Fitting a nanobody to the quinol monooxygenase YgiN

The surface this nanobody covers on the quinol monooxygenase YgiN runs from a helical patch, across a loop, onto neighbouring beta strands. Nothing here is measured in a lab: both the structures and each mutation's effect are computed predictions.

The target sequence is: MIYVLARARVRPGCMPLALDCYRQLVPQVLAAEPGCLAYEPTADLDQGLANQEHAPDEILVVEQWRSLDDFHRHLQMPHCLAFRQQIKPYLSAGITVRILQGRLLPCHFPEESHASG

The starting nanobody, numbered sequentially along its chain, is: QVQLQESGGGLVQAGGSLRLSCAASGSISRFNEFDWDRQAPGKQRELVATIISPDIILYADSVKGRFTISRDNAKNTVYLQMNSLKPEDTAVYYCNANLAESFHDVRSYWGQGTQVTVSS

Predicted starting complex, target first:
């Protein structure tokens, strides 16, 4: 099981159009790709936190795939090519990805001395 | 700054072939995506072919089986081999490259375009 973050930077004034491209894509991914466990376009939610990064012109797709092979097949699907053609005029640069794997760390003894210290 | 220069366009009869080249002023091994786009008179620019990696190459349905995108990192050049050309392939063809320095730092570079004209 892997996670993917896909970042799209949207040209000024194009956010509704770019989001519409994803509105058309998401049902196709979920219907045609059984390896897709989650596929959700998201946008900034500004909460005023001091350490919060801001990217108001970005769409970040939060994805979860059963395997890396499923994600690689996804990138070659006809609906993904159609999406790339449709959205490209609304983006200021190409889409970038981070491919992430869950890391299980043993935590048998909580650091109570660290938390109390 | 990266500069992209297309070449190889021209006039060709239907059924003919052309090879477009996109030469970069810096190493292309750092780029995460190369695209060929085209724009016919009075139409919107459209994505024709994309190479993201050796295993991820995508084509518009209108050119699939006829066009081949490739990259030669040693020559800092991306190619578009266009076979079985049709009059509807007539357009200005643009090379577009995306350089990701990081997940958050992506820059897009465009060439000036090269004209392809396919006569019937």
């Amino acid at each position: 099981m892997i996670y993917v973050l896909a970042r799209a930077r949207v040209r000024p004034g194009c956010m509704p159009l770019a989001l519409d491209c994803y509105r058309q894509l998401v049902p196709q991914v979920l219907a045609a790709e059984p390896g897709c466990l989650a596929y959700e376009p998201t946008a900034d939610l500004d909460q005023g936190l001091a350490n919060q990064e801001h990217a108001p012109d970005e769409i970040l797709v939060v994805e979860q795939w059963r395997s890396l092979d499923d994600f690689h097949r996804h990138l070659q699907m006809p609906h993904c090519l159609a999406f790339r053609q449709q959205i490209k005029p609304y983006l200021s640069a190409g889409i970038t990805v981070r491919i992430l794997q869950g890391r299980l760390l043993p935590c048998h003894f909580p650091e109570e001395s660290h938390a109390s210290g | 700054q990266v500069q992209l220069q297309e070449s190889g366009g021209g006039l060709v009869q239907a059924g003919g072939s052309l090879r477009l080249s996109c030469a970069a002023s810096g190493s292309i091994s750092r780029f995460n995506e190369f695209d060929w786009d085209r724009q016919a008179p009075g139409k919107q620019r459209e994505l024709v072919a994309t190479i993201i990696s050796p295993d991820i190459i995508l084509y518009a349905d209108s050119v699939k089986g006829r066009f081949t995108i490739s990259r030669d990192n040693a020559k800092n050049t991306v190619y578009l081999q266009m076979n079985s050309l049709k009059p509807e392939d007539t357009a200005v063809y643009y090379c577009n490259a995306n350089l990701a320095e990081s997940f958050h730092d992506v820059r897009s570079y465009w060439g000036q375009g090269t004209q392809v004209t396919v006569s019937s």

Each candidate mutates the baseline, meaning the best nanobody so far. CDR1, CDR2 and CDR3 are its binding loops.

Do aspartate 55 to serine and serine 108 to isoleucine gain binding? Asp55 in CDR2 grazes target Gln76, while Ser108 in CDR3 rests against target Ala93. No, predicted binding falls sharply, leaving no reliable pose. Isoleucine may be too bulky here, though either mutation could be responsible.

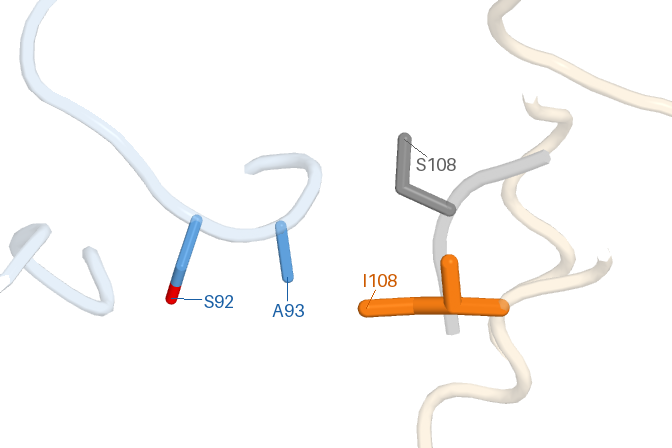
Serine 108 to isoleucine near target Ser92 and Ala93, with the old side chain gray, the new orange and the target's residues blue. Here and below, any dashes link polar atoms that lie close in one sampled model; some don't hold up in repeat predictions, and the text doesn't count them.

Do asparagine 32 to tyrosine and histidine 104 to arginine make a better, worse or equivalent binder? Asn32 in CDR1 brushes target Ile95, and His104 in CDR3 makes a backbone hydrogen bond to target Arg7. The prediction is a better binder, and both mutations join the baseline.

Tyr32 lies against target Ile95 and Thr96 and hydrogen-bonds to the backbone of Gly94 and Ile95. Arg104 keeps its backbone bond and adds salt bridges to target Glu53 and Glu58, which plausibly offset the like charge of nearby Arg7. Either mutation could supply the gain.

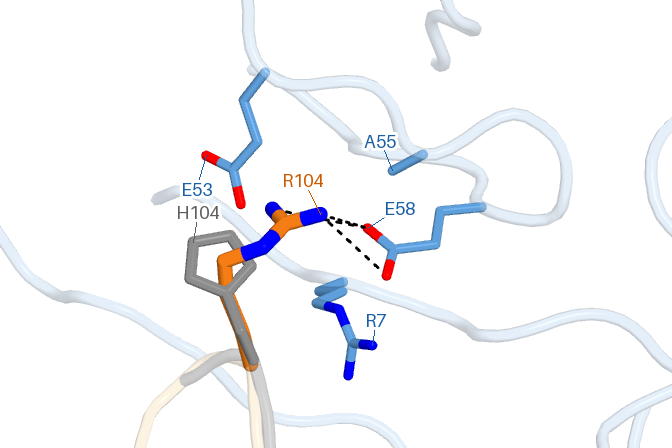
Histidine 104 to arginine among target Arg7, Glu53 and Glu58.

How does binding respond to tyrosine 32 to serine, isoleucine 52 to leucine and valine 106 to alanine? Tyr32 holds target Gly94 through Thr96, Ile52 in CDR2 meets target Arg84, and Val106 in CDR3 covers target Ala93 and Thr96. Predicted binding is impaired. Leu52 still meets Arg84, but Ser32 has no lasting contact and Ala106 keeps only a backbone bond to target Arg9. Lost packing probably contributes.

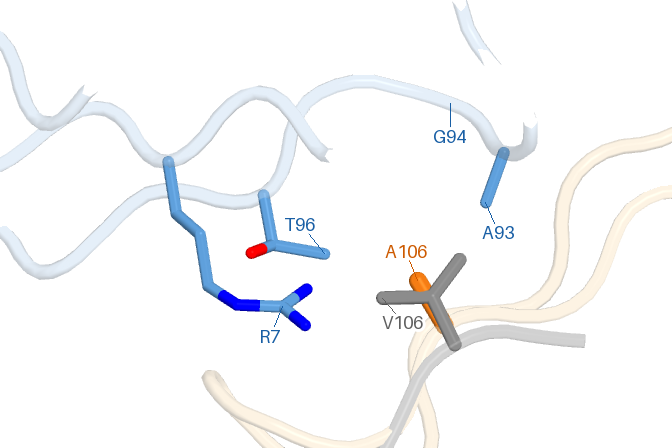
Valine 106 to alanine beside target Ala93 and Thr96.

Should phenylalanine 103 to glutamate with serine 108 to valine count as a gain? Phe103 in CDR3 nestles among target Leu5, Arg7, Leu60, Thr96, Val97 and Arg98, and Ser108 touches target Ala93. No, the computed loss is large, and the nanobody cannot be placed confidently. A charged group likely suits this partly greasy site poorly, although valine may also hurt.

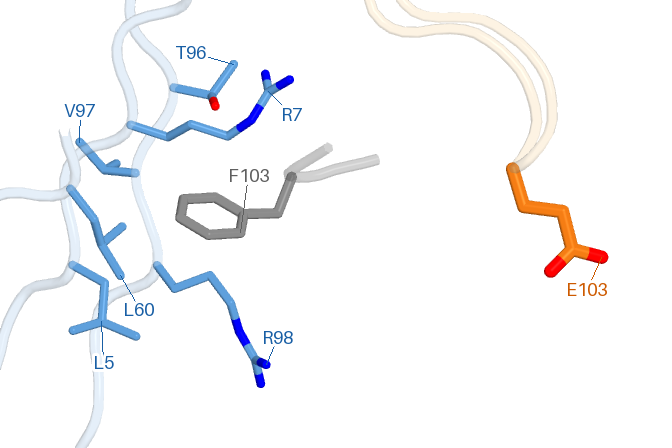
Phenylalanine 103 to glutamate, laid onto the earlier pose, among target Leu5, Leu60 and Val97.

Is the binder better, worse or equivalent with isoleucine 52 to glutamate and asparagine 96 to leucine? Ile52 leans on target Arg84, and Asn96 in CDR3 hydrogen-bonds to target Lys88. It is predicted to be far worse, with no dependable pose. Leucine's side chain cannot make that bond, and glutamate may pack poorly despite complementing arginine's charge.

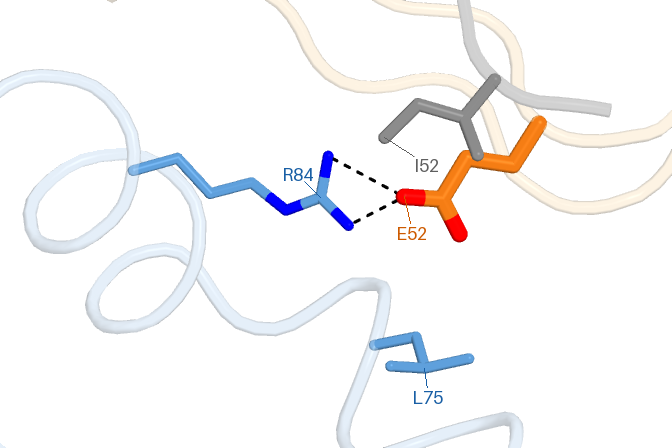
Isoleucine 52 to glutamate near target Leu75 and Arg84.

What comes of isoleucine 56 to proline and arginine 104 to tyrosine? Ile56 in CDR2 sits against target Leu75 and Gln76, while Arg104 pairs with target Glu53 and Glu58. Modelled binding is severely impaired. Pro56 retains only Gln76, and Tyr104 just skims target Arg7 and Glu53. Losing both packing and charge pairing is the likely cost.

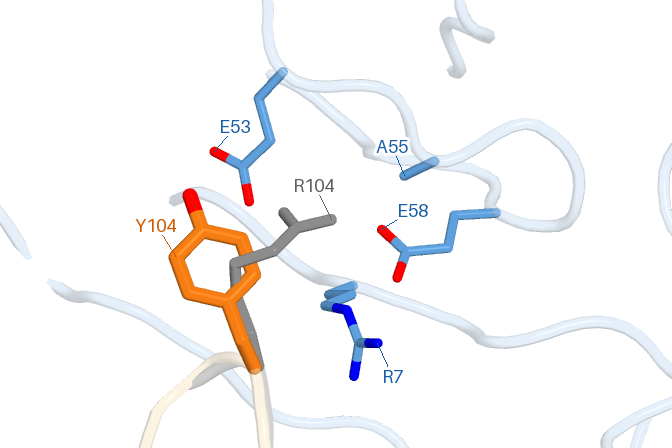
Arginine 104 to tyrosine beside target Arg7, Glu53 and Glu58.

Is there a gain from tyrosine 32 to glutamate and glutamate 33 to aspartate? Tyr32 lies on target Ile95 and Thr96, and its neighbour Glu33 forms a salt bridge with target Arg84. No, expected binding drops steeply. Glu32 finds no stable partner, and Asp33 hardly reaches Arg84. Aspartate keeps the charge but, one carbon shorter, may lack the reach.

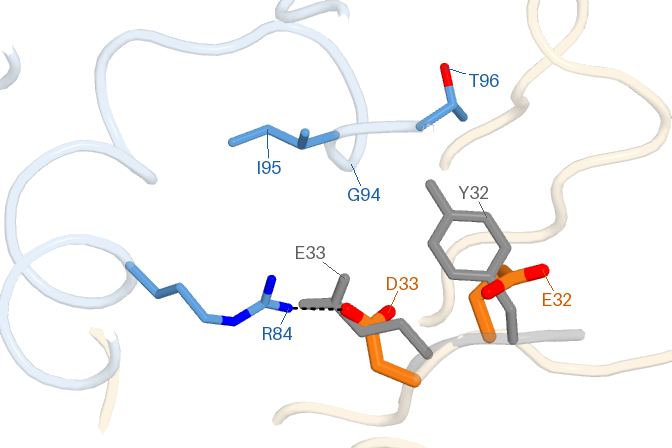
Tyrosine 32 to glutamate and glutamate 33 to aspartate near target Arg84 and Ile95.

Are tyrosine 32 to arginine and phenylalanine 103 to tyrosine together better, worse or equivalent? Tyr32 covers target Ile95, and Phe103 fills the site around target Leu5, Leu60 and Val97. The prediction is far worse. Arg32 makes no persistent contact, and Tyr103 engages only target Arg7 and Arg98. Its added hydroxyl may keep the ring from settling among the nonpolar residues.

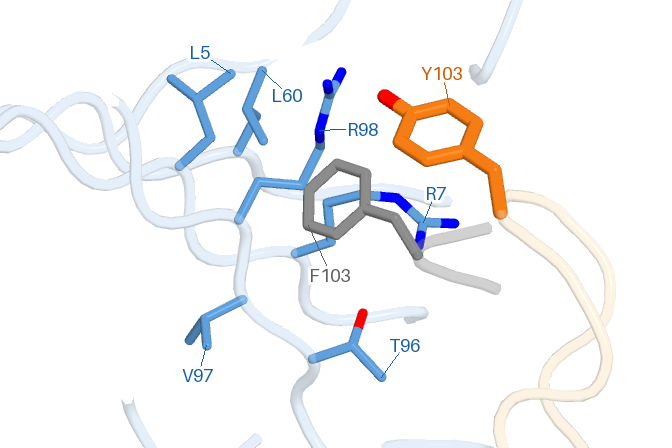
Phenylalanine 103 to tyrosine among target Leu5, Arg7, Leu60 and Arg98.

How does binding fare with tyrosine 32 to valine and arginine 104 to lysine? Tyr32 bonds to the target backbone, and Arg104 bridges two target glutamates. Computed binding is impaired. Val32 loses those bonds, while Lys104 keeps target Arg7 and Glu53 but drops Glu58. Lysine's single amino group may span two acids less easily than arginine's broad tip.

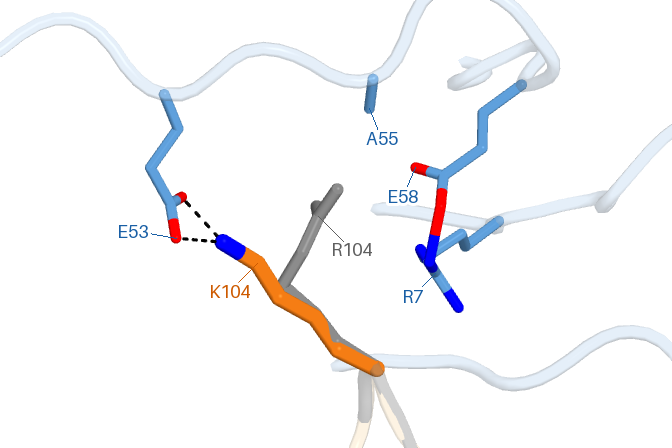
Arginine 104 to lysine near target Arg7, Glu53 and Glu58.

Do tyrosine 59 to histidine and glutamate 101 to arginine gain binding? Tyr59 in CDR2 grazes target Leu81, and Glu101 in CDR3 has no regular target partner. Yes, predicted binding rises, and both enter the baseline. His59 and Arg101 remain just as peripheral, while binder Leu58 picks up target Gln76 and binder Asp35 loses packing against target Lys88. These contacts do not explain the gain.

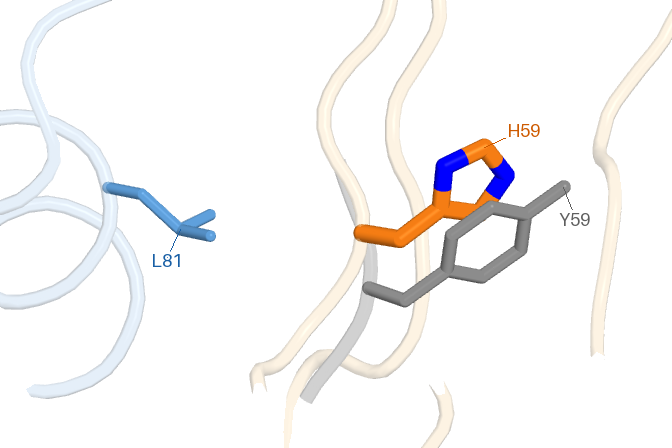
Tyrosine 59 to histidine beside target Leu81.

Do tyrosine 32 to serine and leucine 99 to tyrosine leave the binder better, worse or equivalent? Tyr32 holds target Gly94 through Thr96, whereas Leu99 in CDR3 has no consistent target contact. The modelled binder is worse. Neither new residue engages the target steadily. The missing Tyr32 contacts may matter, or Tyr99 may disturb its loop.

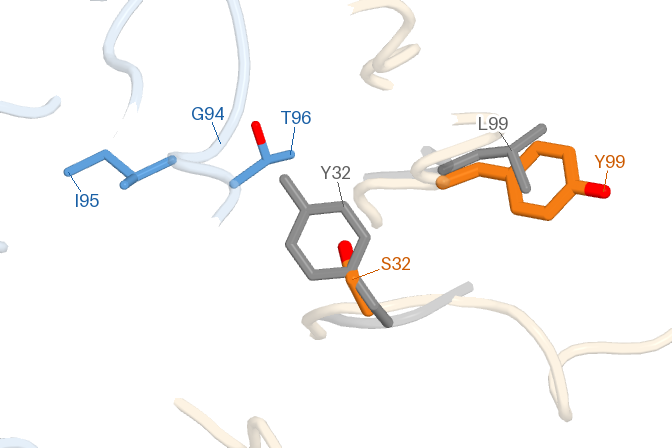
Tyrosine 32 to serine and leucine 99 to tyrosine, with target Gly94, Ile95 and Thr96.

What follows from aspartate 35 to tyrosine and asparagine 96 to serine? Both old residues hold target Lys88, Asp35 in CDR1 by a salt bridge and Asn96 by a hydrogen bond. Predicted binding is badly impaired, and no trustworthy pose emerges. Together the mutations probably dismantle the lysine's polar cradle.

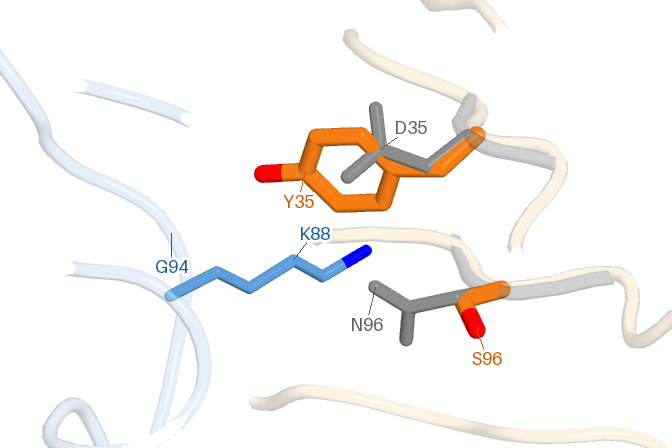
Aspartate 35 to tyrosine and asparagine 96 to serine, laid onto the earlier pose, near target Lys88 and Gly94.

Should tyrosine 32 to leucine with isoleucine 52 to asparagine count as a gain? Tyr32 rests on target Ile95 and Thr96, and Ile52 now only brushes target Arg84. No, the predicted loss is large. Neither replacement keeps a stable contact. Binder Thr50 gains a hydrogen bond to Arg84, but binder Arg104 loses its bonds to target Arg7 and Glu58, suggesting a wider shift in fit.

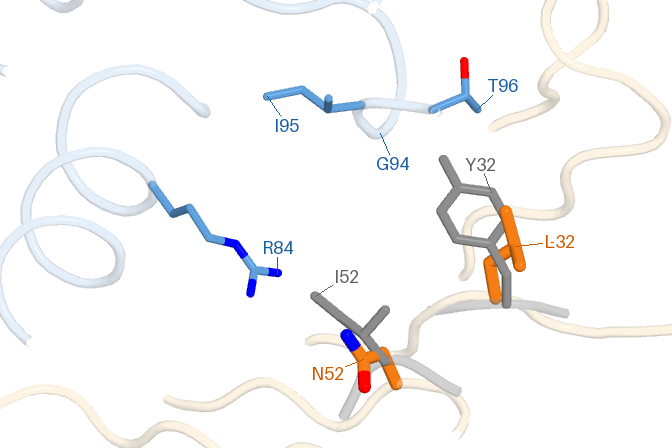
Tyrosine 32 to leucine and isoleucine 52 to asparagine near target Arg84 and Ile95.

Is a candidate with tyrosine 32 to serine, phenylalanine 34 to leucine and isoleucine 52 to leucine better, worse or equivalent? Tyr32 grips target Gly94 through Thr96, Phe34 in CDR1 has no lasting target contact, and Ile52 skims target Arg84. It is predicted to be better and becomes the baseline.

Ser32 only grazes that stretch and Leu34 stays off the interface, but Leu52 settles against Arg84 and binder Glu33 against target Gly94. Since serine 32 and leucine 52 also appear together in a losing candidate, context seems to matter. Here Val106 is intact, and Leu34 may subtly reshape CDR1.

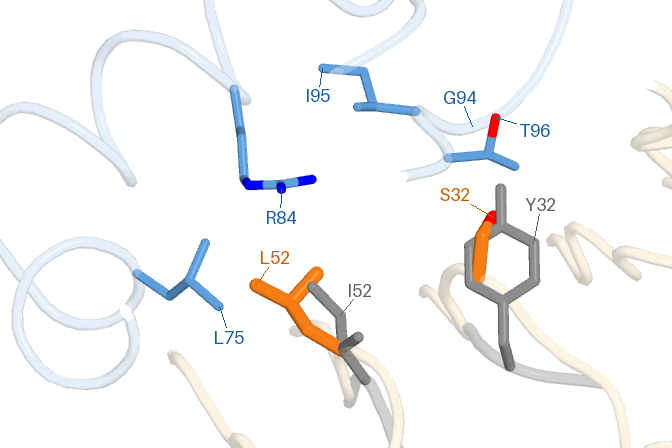
Tyrosine 32 to serine and isoleucine 52 to leucine near target Arg84, Gly94 and Ile95.

How does binding respond to serine 32 to glycine and serine 108 to aspartate? Ser32 lightly touches target Gly94 through Thr96, and Ser108 sits against target Ala93. Expected binding is heavily impaired. Gly32 loses contact, Asp108 merely brushes target Ser92, and binder Glu33 leaves Gly94. Glycine may loosen CDR1, and a charge may sit poorly beside Ala93.

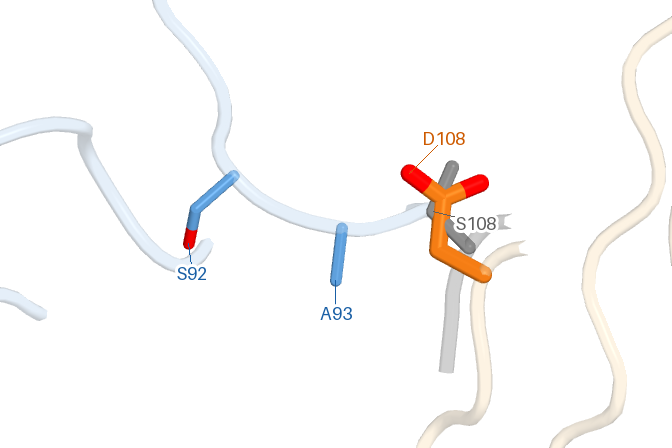
Serine 108 to aspartate beside target Ser92 and Ala93.

Do serine 32 to tryptophan, phenylalanine 103 to aspartate and serine 108 to aspartate gain binding? Ser32 skims target Ile95, Phe103 covers the target's strands, and Ser108 meets target Ala93. No, computed binding falls sharply. Trp32 packs against Ile95 and bonds to its backbone, and Asp108 retains Ala93, but Asp103 scarcely reaches target Arg98. Binder Val106 also loses target Arg9 and Ala93, suggesting that the phenyl ring helps anchor CDR3.

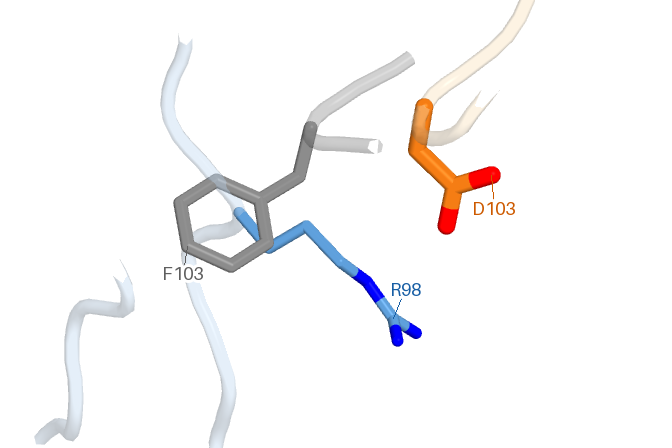
Phenylalanine 103 to aspartate near target Arg98, with the old binder laid onto the new pose.

The best design overall carries Ser32, Leu34, Leu52, His59, Arg101 and Arg104. It has a confidently modelled interface and is predicted to bind far better than the starting nanobody.

Its sequence is: QVQLQESGGGLVQAGGSLRLSCAASGSISRFSELDWDRQAPGKQRELVATILSPDIILHADSVKGRFTISRDNAKNTVYLQMNSLKPEDTAVYYCNANLARSFRDVRSYWGQGTQVTVSS

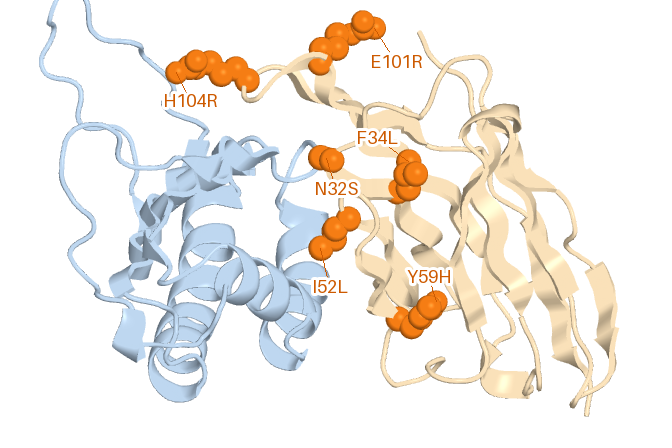
The final complex, with the target pale blue, the binder pale orange and side chains that differ from the start as orange spheres.

On YgiN's strands and adjoining loops, the predictions favor a plain phenyl ring at binder position 103, valine at 106 over target Ala93 and Thr96, and a small, neutral serine at 108. They prefer arginine at 104, facing target Glu53, and they retain binder Asn98 bonded to the backbone of target Gly94. Position 32 can be tyrosine or serine, depending on its surroundings.

On the helical patch, they favor surrounding target Lys88 with binder Asp35, Asp37, Asn96 and Trp110, and meeting target Arg84 with a glutamate at 33 and a branched nonpolar residue at 52. Binder Leu47, Ile56 and Leu58 supply further packing. Because the mutations come in groups, individual blame is uncertain, but the predictions argue against polar groups at 103, bulk or charge at 108, shorter side chains at 33 and 106, and removing the polar partners of target Lys88.